# Substitutions in a minibinder against a bacterial transcriptional regulator

The site on this bacterial DNA-binding transcriptional regulator poses a mixed chemical problem: a tyrosine and a valine lie among arginines and other polar side chains. A binder has to cover the nonpolar surface without stranding the charges around it.

Target sequence: MKTRPDPRQKDPQADLECLARAFAGLTEPEQVTAFLRDLCTPAELEALADRWKVVPLLQQGVPYREIHELTGVSVTTTGRVARSLEHGHRGYAAAIAVTTATPESE

Starting binder, 85 residues: SEEEEIESFFEDLMLKASDALEEGPSAKAIRQIKKESKELIAEMAKLVSPGLRAAFSELEIDLMFAINVYIRRAQEQEAARALNQ

This is the structural model for those sequences.
């Protein structure tokens, strides 16, 4: 007799896709905000917000020292974002396109 | 903490490279900073706890990416200046 272990193994890509579908179903900023607050610790949420905050400054070519002075975001975080903007999966590009089409302060 | 020391170490190196671009963008000067940074990273790597080696490596990759961008920007500025002369 051979055992047939459950083939359910870690599948990080499938897990990520499942989470991404949840985000994609939320069309209102308020719903996305609520989901982020439930999903993240306060530290995790701050880290995500920090990464987004430096994106427009990086696009403008602002030096890393000035970005740090303007935002308080660590230079190492800024460097990680800069790498993702140029070598990433085009997620920042998609988000930029959406937000630059309808920039609103809320 | 060791995590904070590693982050500060890379922050200092990244700022040094950024400042060099602003002070007179010479690709040669920034390449020298890259070489010196690699030497310092190699020495720091000897001290990194096994549990932090992956995080250390990611920060090294981020730094090298930033430095290479600054070298390219300096080269482009040098080329643009030569064309305008």
């Amino acid at each position: 007799m051979k055992t047939r272990p459950d083939p359910r193994q870690k599948d990080p890509q499938a897990d990520l896709e499942c989470l991404a579908r949840a985000f994609a179903g939320l069309t209102e900023p308020e719903q996305v905000t609520a989901f982020l607050r439930d999903l993240c610790t306060p530290a995790e949420l701050e880290a995500l917000a920090d990464r987004w905050k430096v994106v427009p400054l990086l696009q403008q070519g602002v030096p890393y020292r000035e970005i740090h002075e303007l935002t308080g975001v660590s230079v190492t975080t800024t460097g990680r974002v800069a790498r993702s903007l140029e070598h990433g999966h085009r997620g920042y590009a998609a988000a930029i396109a959406v937000t630059t089409a309808t920039p609103e302060s809320e | 903490s060791e995590e904070e020391e590693i982050e500060s170490f890379f922050e200092d190196l990244m700022l040094k490279a950024s400042d060099a671009l602003e002070e007179g963008p010479s690709a040669k000067a920034i390449r020298q900073i890259k070489k010196e940074s690699k030497e310092l990273i190699a020495e720091m790597a000897k001290l990194v706890s096994p549990g932090l080696r992956a995080a250390f490596s990611e920060l090294e990759i981020d730094l090298m990416f930033a430095i290479n961008v600054y070298i390219r920007r300096a080269q482009e500025q040098e080329a643009a200046r030569a064309l305008n002369q």

All structures and outcomes here are computed, and none has been checked by experiment. Each step modifies the best design so far and is compared with it. Residues belong to the binder unless marked as the target's.

## Step 1: phenylalanine 10 to arginine, phenylalanine 65 to histidine

Phe10 on helix 1 grazes target Thr76, while Phe65 on helix 3 lies against target Ala82, Arg83, Glu86 and His87. Predicted affinity decreases sharply. No reliable complex emerges, so neither loss of a nonpolar ring can be singled out.

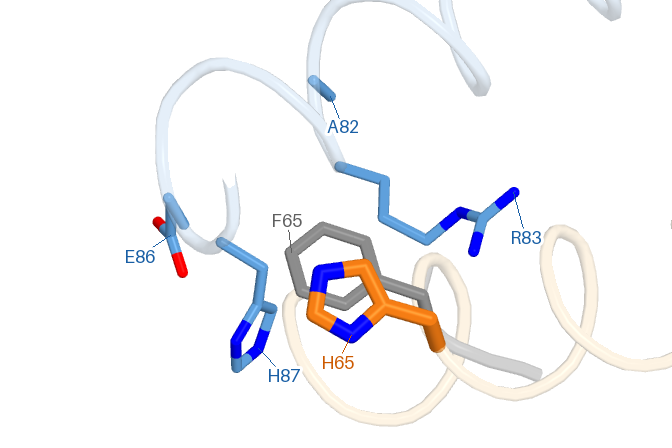
Phenylalanine 65 to histidine, overlaid on the earlier pose by target Ala82, Arg83, Glu86 and His87, with the old side chain gray, the new orange and the target blue. Only one of the repeated predictions is pictured each time, with dashes for its possible hydrogen bonds; a bond that most other predictions lack is treated as absent in the text.

## Step 2: glutamate 7 to tryptophan, aspartate 62 to glutamate

Glu7 on helix 1 hydrogen-bonds to target Thr76, and Asp62 on helix 3 forms salt bridges with target Arg80 and Arg83. The pair is computed to be strongly unfavorable, leaving the binder's placement uncertain. Tryptophan may forfeit the hydrogen bond, or the longer acid may overshoot its partners.

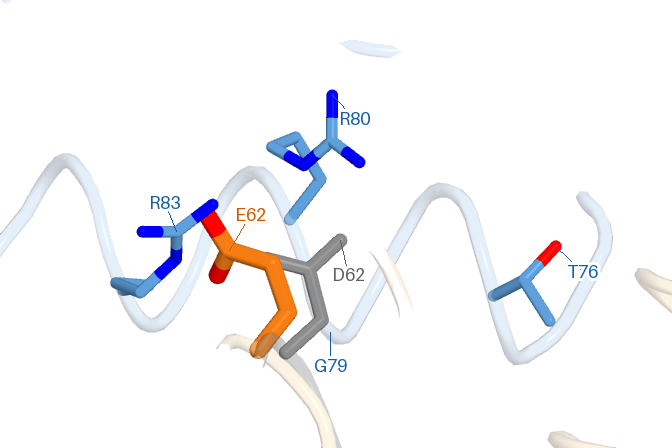
Aspartate 62 to glutamate, overlaid on the earlier pose near target Arg80 and Arg83.

## Step 3: glutamate 11 to alanine

Glu11 on helix 1 rests against target Val75. Predicted affinity increases, and the substitution is kept. Alanine preserves that contact, while Leu15 now reaches target Tyr64 and Ser18 hydrogen-bonds to that tyrosine's backbone. Removing a long, charged side chain from beside nonpolar surface probably lets the helix settle better.

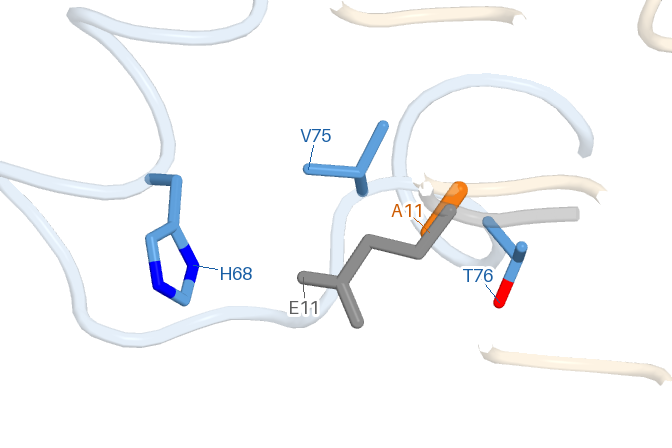
Glutamate 11 to alanine, with target His68, Val75 and Thr76.

## Step 4: glutamate 7 to glutamine, methionine 14 to leucine

Glu7 hydrogen-bonds to target Thr76, and Met14, two turns along, covers target Tyr64, Val75, Thr76 and Gly79. The variant comes out far behind in the prediction, without a dependable binding mode. Either the lost charge or leucine's forked shape could be responsible.

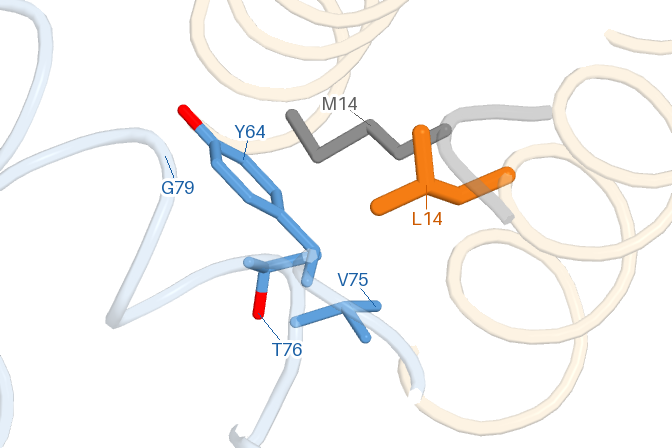
Methionine 14 to leucine, with target Tyr64, Val75, Thr76 and Gly79.

## Step 5: alanine 66 to valine, valine 69 to glutamine

On helix 3, Ala66 touches target Tyr64, and Val69 has no lasting target contact. This design is predicted to bind more tightly, so both substitutions carry forward. Val66 stays against the tyrosine, Gln69 brushes target Glu86, and Asp62 leaves target Gly79. Extra nonpolar bulk beside the ring may help, though the two effects cannot be separated.

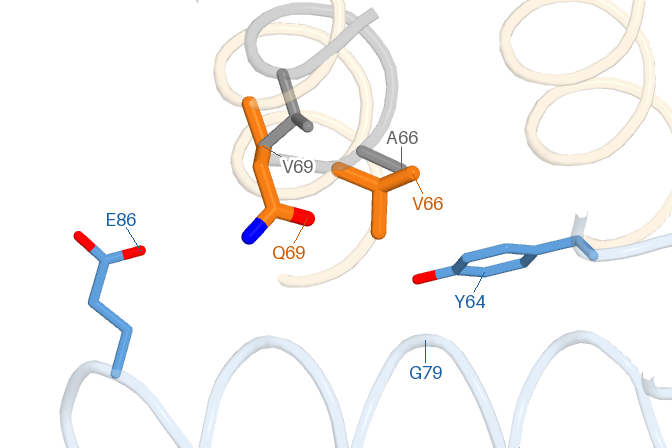
Alanine 66 to valine and valine 69 to glutamine, with target Tyr64, Gly79 and Glu86.

## Step 6: phenylalanine 10 to tyrosine

Phe10 only skims target Thr76. Adding a hydroxyl decreases predicted affinity greatly. Tyr10 makes the same faint contact, so the interface contacts do not explain the loss.

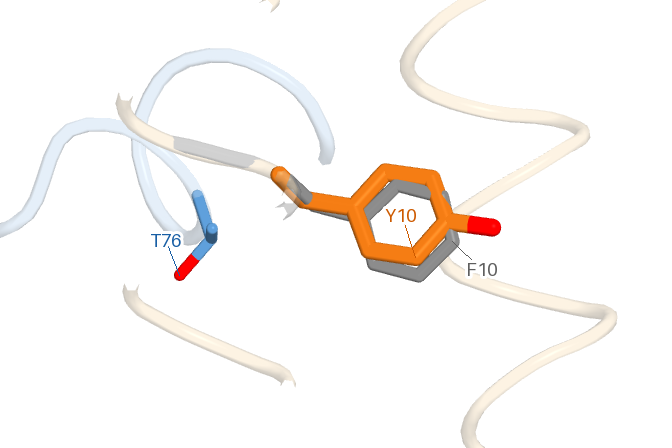
Phenylalanine 10 to tyrosine, beside target Thr76.

## Step 7: glutamate 22 to glutamine, leucine 63 to glycine

Glu22 on helix 1 leans on target Pro63, while the binder's Leu63 on helix 3 has no stable target contact. The result is computed to be highly unfavorable and cannot be placed reliably. Glycine may destabilize helix 3, although the glutamine could also contribute.

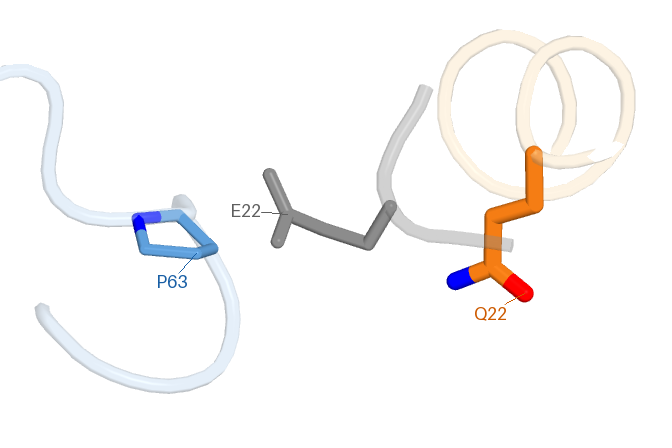
Glutamate 22 to glutamine, overlaid on the earlier pose beside target Pro63.

## Step 8: leucine 15 to methionine, phenylalanine 65 to valine

Leu15 on helix 1 contacts target Tyr64, Arg65 and Val75, and Phe65 spans target Ala82, Arg83, Glu86 and His87. Much weaker binding is predicted. Met15 trades target Tyr64 for His68, and Val65 loses target Ala82 and Glu86. The lost packing seems to outweigh gains that include a hydrogen bond from Gln69 to target Glu86.

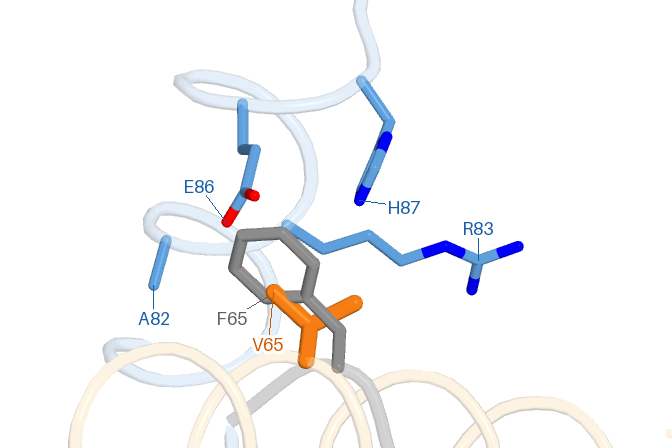
Phenylalanine 65 to valine, with target Ala82, Arg83, Glu86 and His87.

## Step 9: glutamate 7 to glycine, aspartate 19 to serine

On helix 1, Glu7 hydrogen-bonds to target Thr76 and Asp19 pairs with target Arg65. Predicted affinity falls steeply, and no trustworthy complex results. Both polar links are probably lost, and glycine may also loosen the helix.

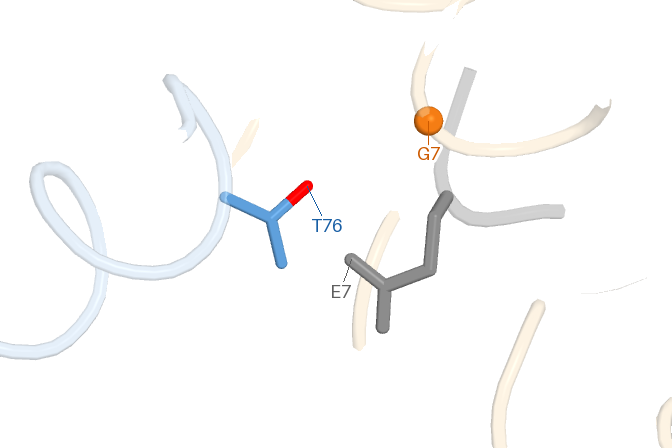
Glutamate 7 to glycine, beside target Thr76.

## Step 10: glutamate 7 to histidine, alanine 11 to valine

Glu7 hydrogen-bonds to target Thr76, and Ala11 sits against target Val75. The prediction puts this variant far behind. His7 hardly reaches the threonine. Val11 keeps its contact, but Met14 loses target Gly79 and Leu15 loses target Tyr64. The missing hydrogen bond, crowding at position 11, or both may shift the helix.

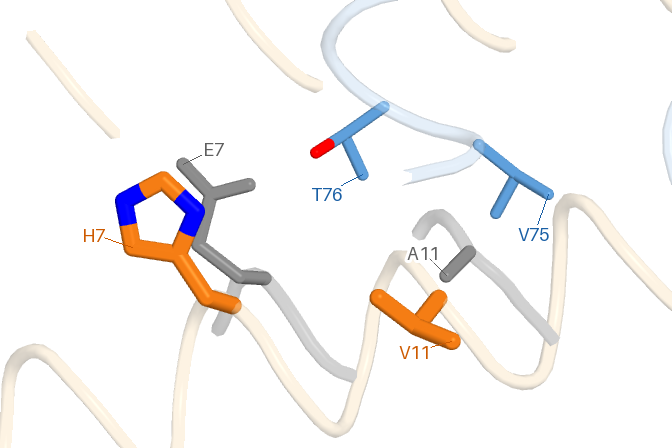
Glutamate 7 to histidine and alanine 11 to valine, with target Val75 and Thr76.

## Step 11: methionine 14 to valine

In the best design so far, Met14 lies across target Val75, Thr76 and Gly79. This substitution alone is computed to be very unfavorable, with no convincing bound arrangement. Valine is probably too short to fill the space.

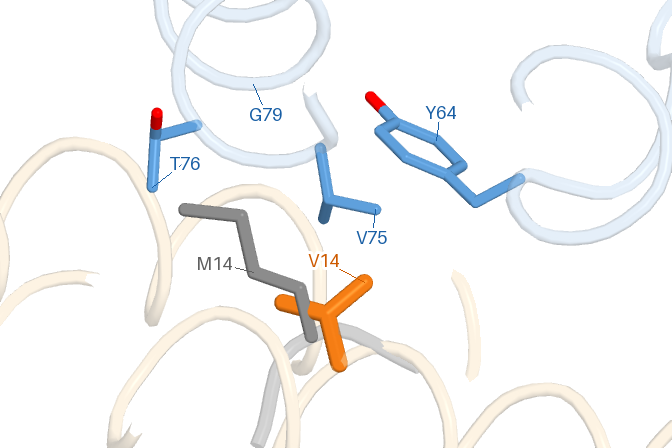
Methionine 14 to valine, with target Tyr64, Val75, Thr76 and Gly79.

## Step 12: glutamate 58 to glutamine, phenylalanine 65 to histidine

Glu58 on helix 3 forms a salt bridge with target Arg83, and Phe65 covers target Ala82, Arg83, Glu86 and His87. The variant is predicted to bind more weakly. Gln58 rests on target Arg80 instead, and His65 gives up target Ala82 and His87. His65 and Gln69 both hydrogen-bond to target Glu86, which apparently does not repay the lost charge pair and packing.

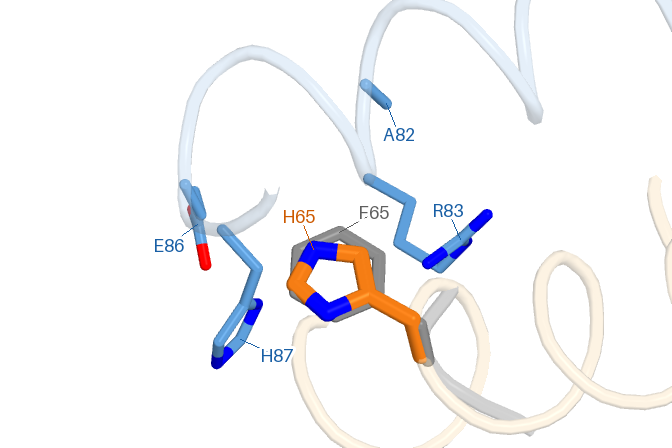
Phenylalanine 65 to histidine, with target Ala82, Arg83, Glu86 and His87.

## Step 13: glutamate 58 to tryptophan, leucine 59 to arginine

Glu58 pairs with target Arg83, and neighboring Leu59 contacts target Thr76. There is a large decrease in predicted affinity. Trp58 touches the arginine without balancing its charge, and Arg59 scarcely meets the threonine. Ala11 also loses target Val75, and Arg72 its salt bridge to target Glu86. A more positive helix likely suits this arginine-rich surface poorly.

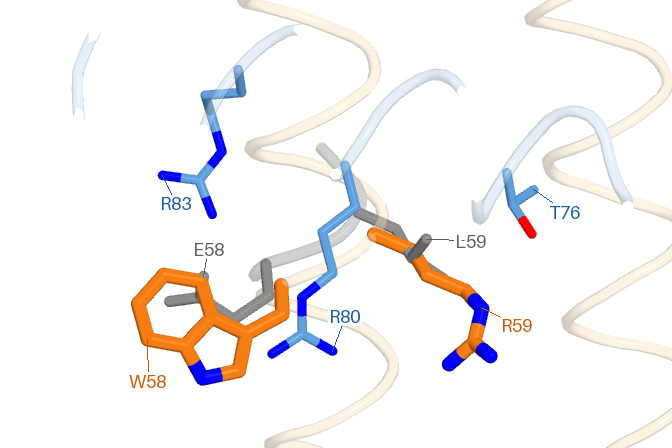
Glutamate 58 to tryptophan and leucine 59 to arginine, with target Thr76, Arg80 and Arg83.

## Step 14: leucine 15 to valine, arginine 73 to threonine

Leu15 nestles among target Tyr64, Arg65 and Val75, while Arg73 on helix 3 grazes target Gly61. The pair trails badly in the prediction, with its position on the target unresolved. Valine may lack leucine's reach, and both new residues are poorer helix formers.

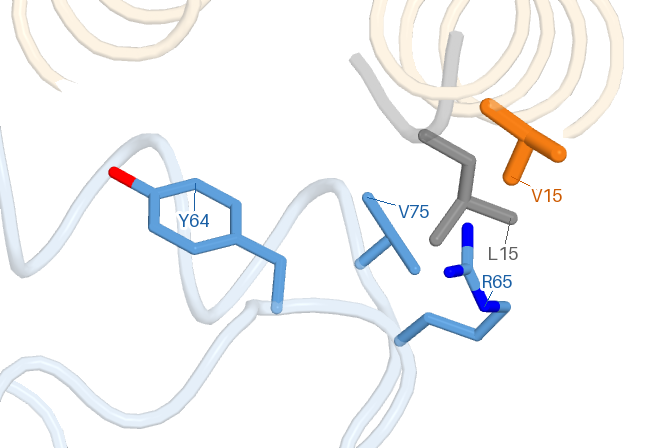
Leucine 15 to valine, with target Tyr64, Arg65 and Val75.

## Step 15: alanine 11 to serine, arginine 81 to glutamate

Ala11 touches target Val75, and Arg81, late in helix 3, has no consistent target contact. Predicted affinity is essentially unchanged, and neither substitution is kept. Ser11 lightly meets target Val75 and Thr76, while Glu81 stays out of the interface. Small size seems to be what position 11 needs.

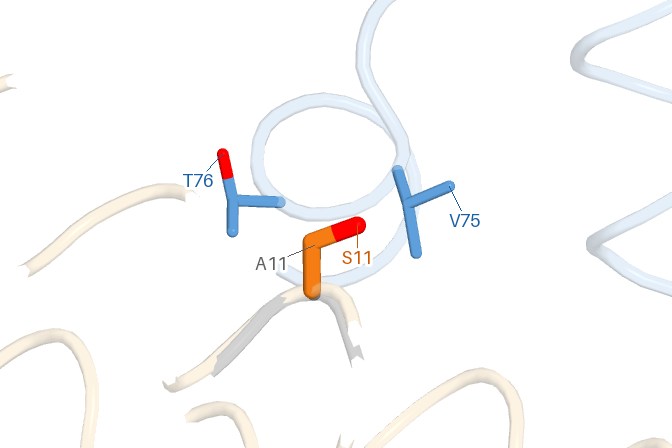
Alanine 11 to serine, with target Val75 and Thr76.

## Step 16: aspartate 19 to tyrosine, arginine 72 to histidine

Asp19 forms a salt bridge with target Arg65, as Arg72 on helix 3 does with target Glu86. The change is computed to be unfavorable. Tyr19 lies against the arginine, which gains a salt bridge with Glu22 and a backbone hydrogen bond with Ser18, but His72 disengages. Ala11, Met14 and Leu15 also lose contacts, which may compound the loss of the original charge pairs.

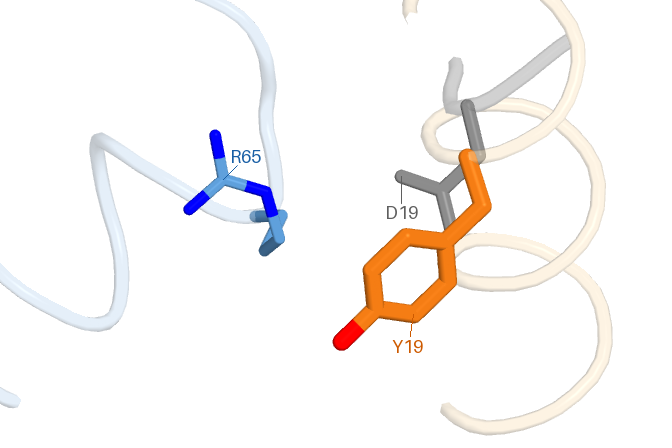
Aspartate 19 to tyrosine, beside target Arg65.

## Step 17: methionine 14 to isoleucine, arginine 73 to proline

Met14 contacts target Val75, Thr76 and Gly79, and Arg73 just reaches target Gly61. This variant comes out ahead in the prediction, and both substitutions are kept. Ile14 meets target Tyr64, Val75 and Thr76, Pro73 makes no lasting contact, and Gln69 hydrogen-bonds to target Tyr64. That tyrosine loses its Ser18 hydrogen bond and Tyr70 contact, and Ala11 leaves target Val75.

Isoleucine may supply reach that valine lacks, in a shape that fits better than leucine's. Proline could also reshape helix 3, so neither gets sole credit.

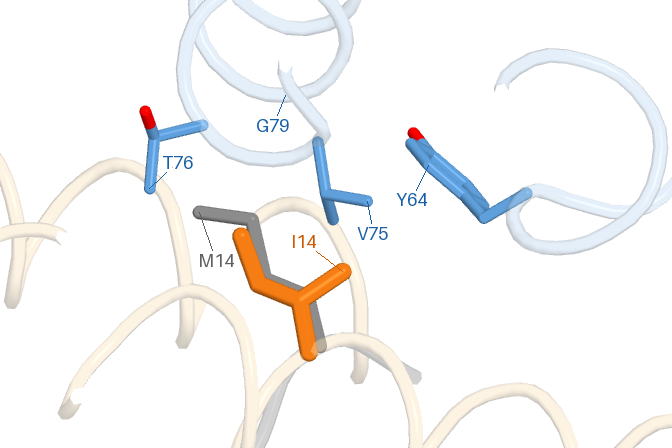
Methionine 14 to isoleucine, with target Tyr64, Val75, Thr76 and Gly79.

## Step 18: isoleucine 14 to methionine, methionine 44 to lysine

Ile14 sits against target Tyr64, Val75 and Thr76, while Met44 on helix 2 is outside the interface. Predicted affinity decreases. Met14 exchanges target Thr76 for Gly79, and both Leu15 and Gln69 lose their links to target Tyr64. This is consistent with isoleucine fitting better, although Lys44, also outside the interface, could affect the fold.

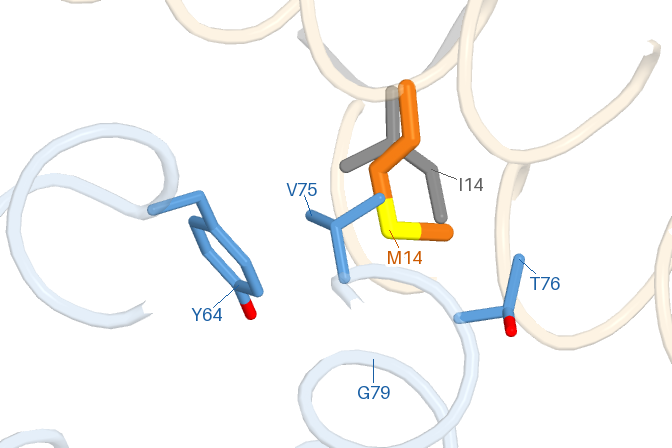
Isoleucine 14 to methionine, with target Tyr64, Val75, Thr76 and Gly79.

## What the predictions favor at this site

The best design overall comes from step 17 and is predicted to bind far more tightly than the start, in a confidently modelled complex. It carries glutamate 11 to alanine, methionine 14 to isoleucine, alanine 66 to valine, valine 69 to glutamine and arginine 73 to proline.

Final sequence: SEEEEIESFFADLILKASDALEEGPSAKAIRQIKKESKELIAEMAKLVSPGLRAAFSELEIDLMFVINQYIRPAQEQEAARALNQ

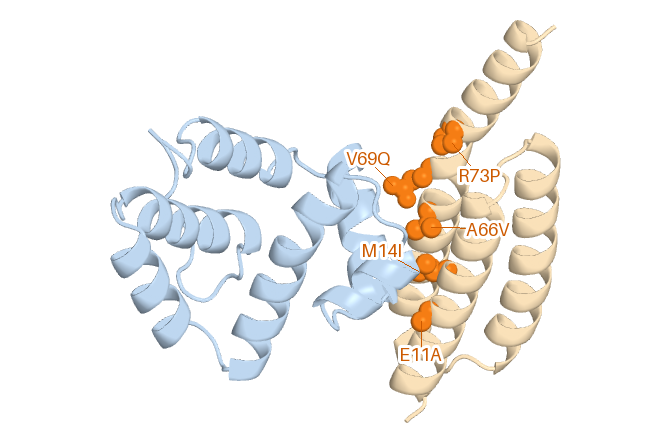
The final complex, with the target pale blue, the binder pale orange and side chains that differ from the start as orange spheres.

The predictions favor a nonpolar center over target Tyr64 and Val75: isoleucine at binder position 14, leucine at 15 and a small residue at 11. Valine at 66 and glutamine at 69, favored as a pair, add packing and a hydrogen bond at the tyrosine. Phenylalanine at 65 covers the target helix around Arg83.

Around that center, they favor acids: Glu7 for target Thr76, Asp19 for target Arg65, Glu58 for target Arg83, and Asp62 for target Arg80 and Arg83. Most of these preferences come from paired substitutions and remain tentative individually.

The clearest things to avoid are valine at 14, tyrosine at 10 and glutamate at 11. The paired results also argue against glycine within the contacting helices, smaller side chains at 15 and 65, and added positive charge facing the target's arginines.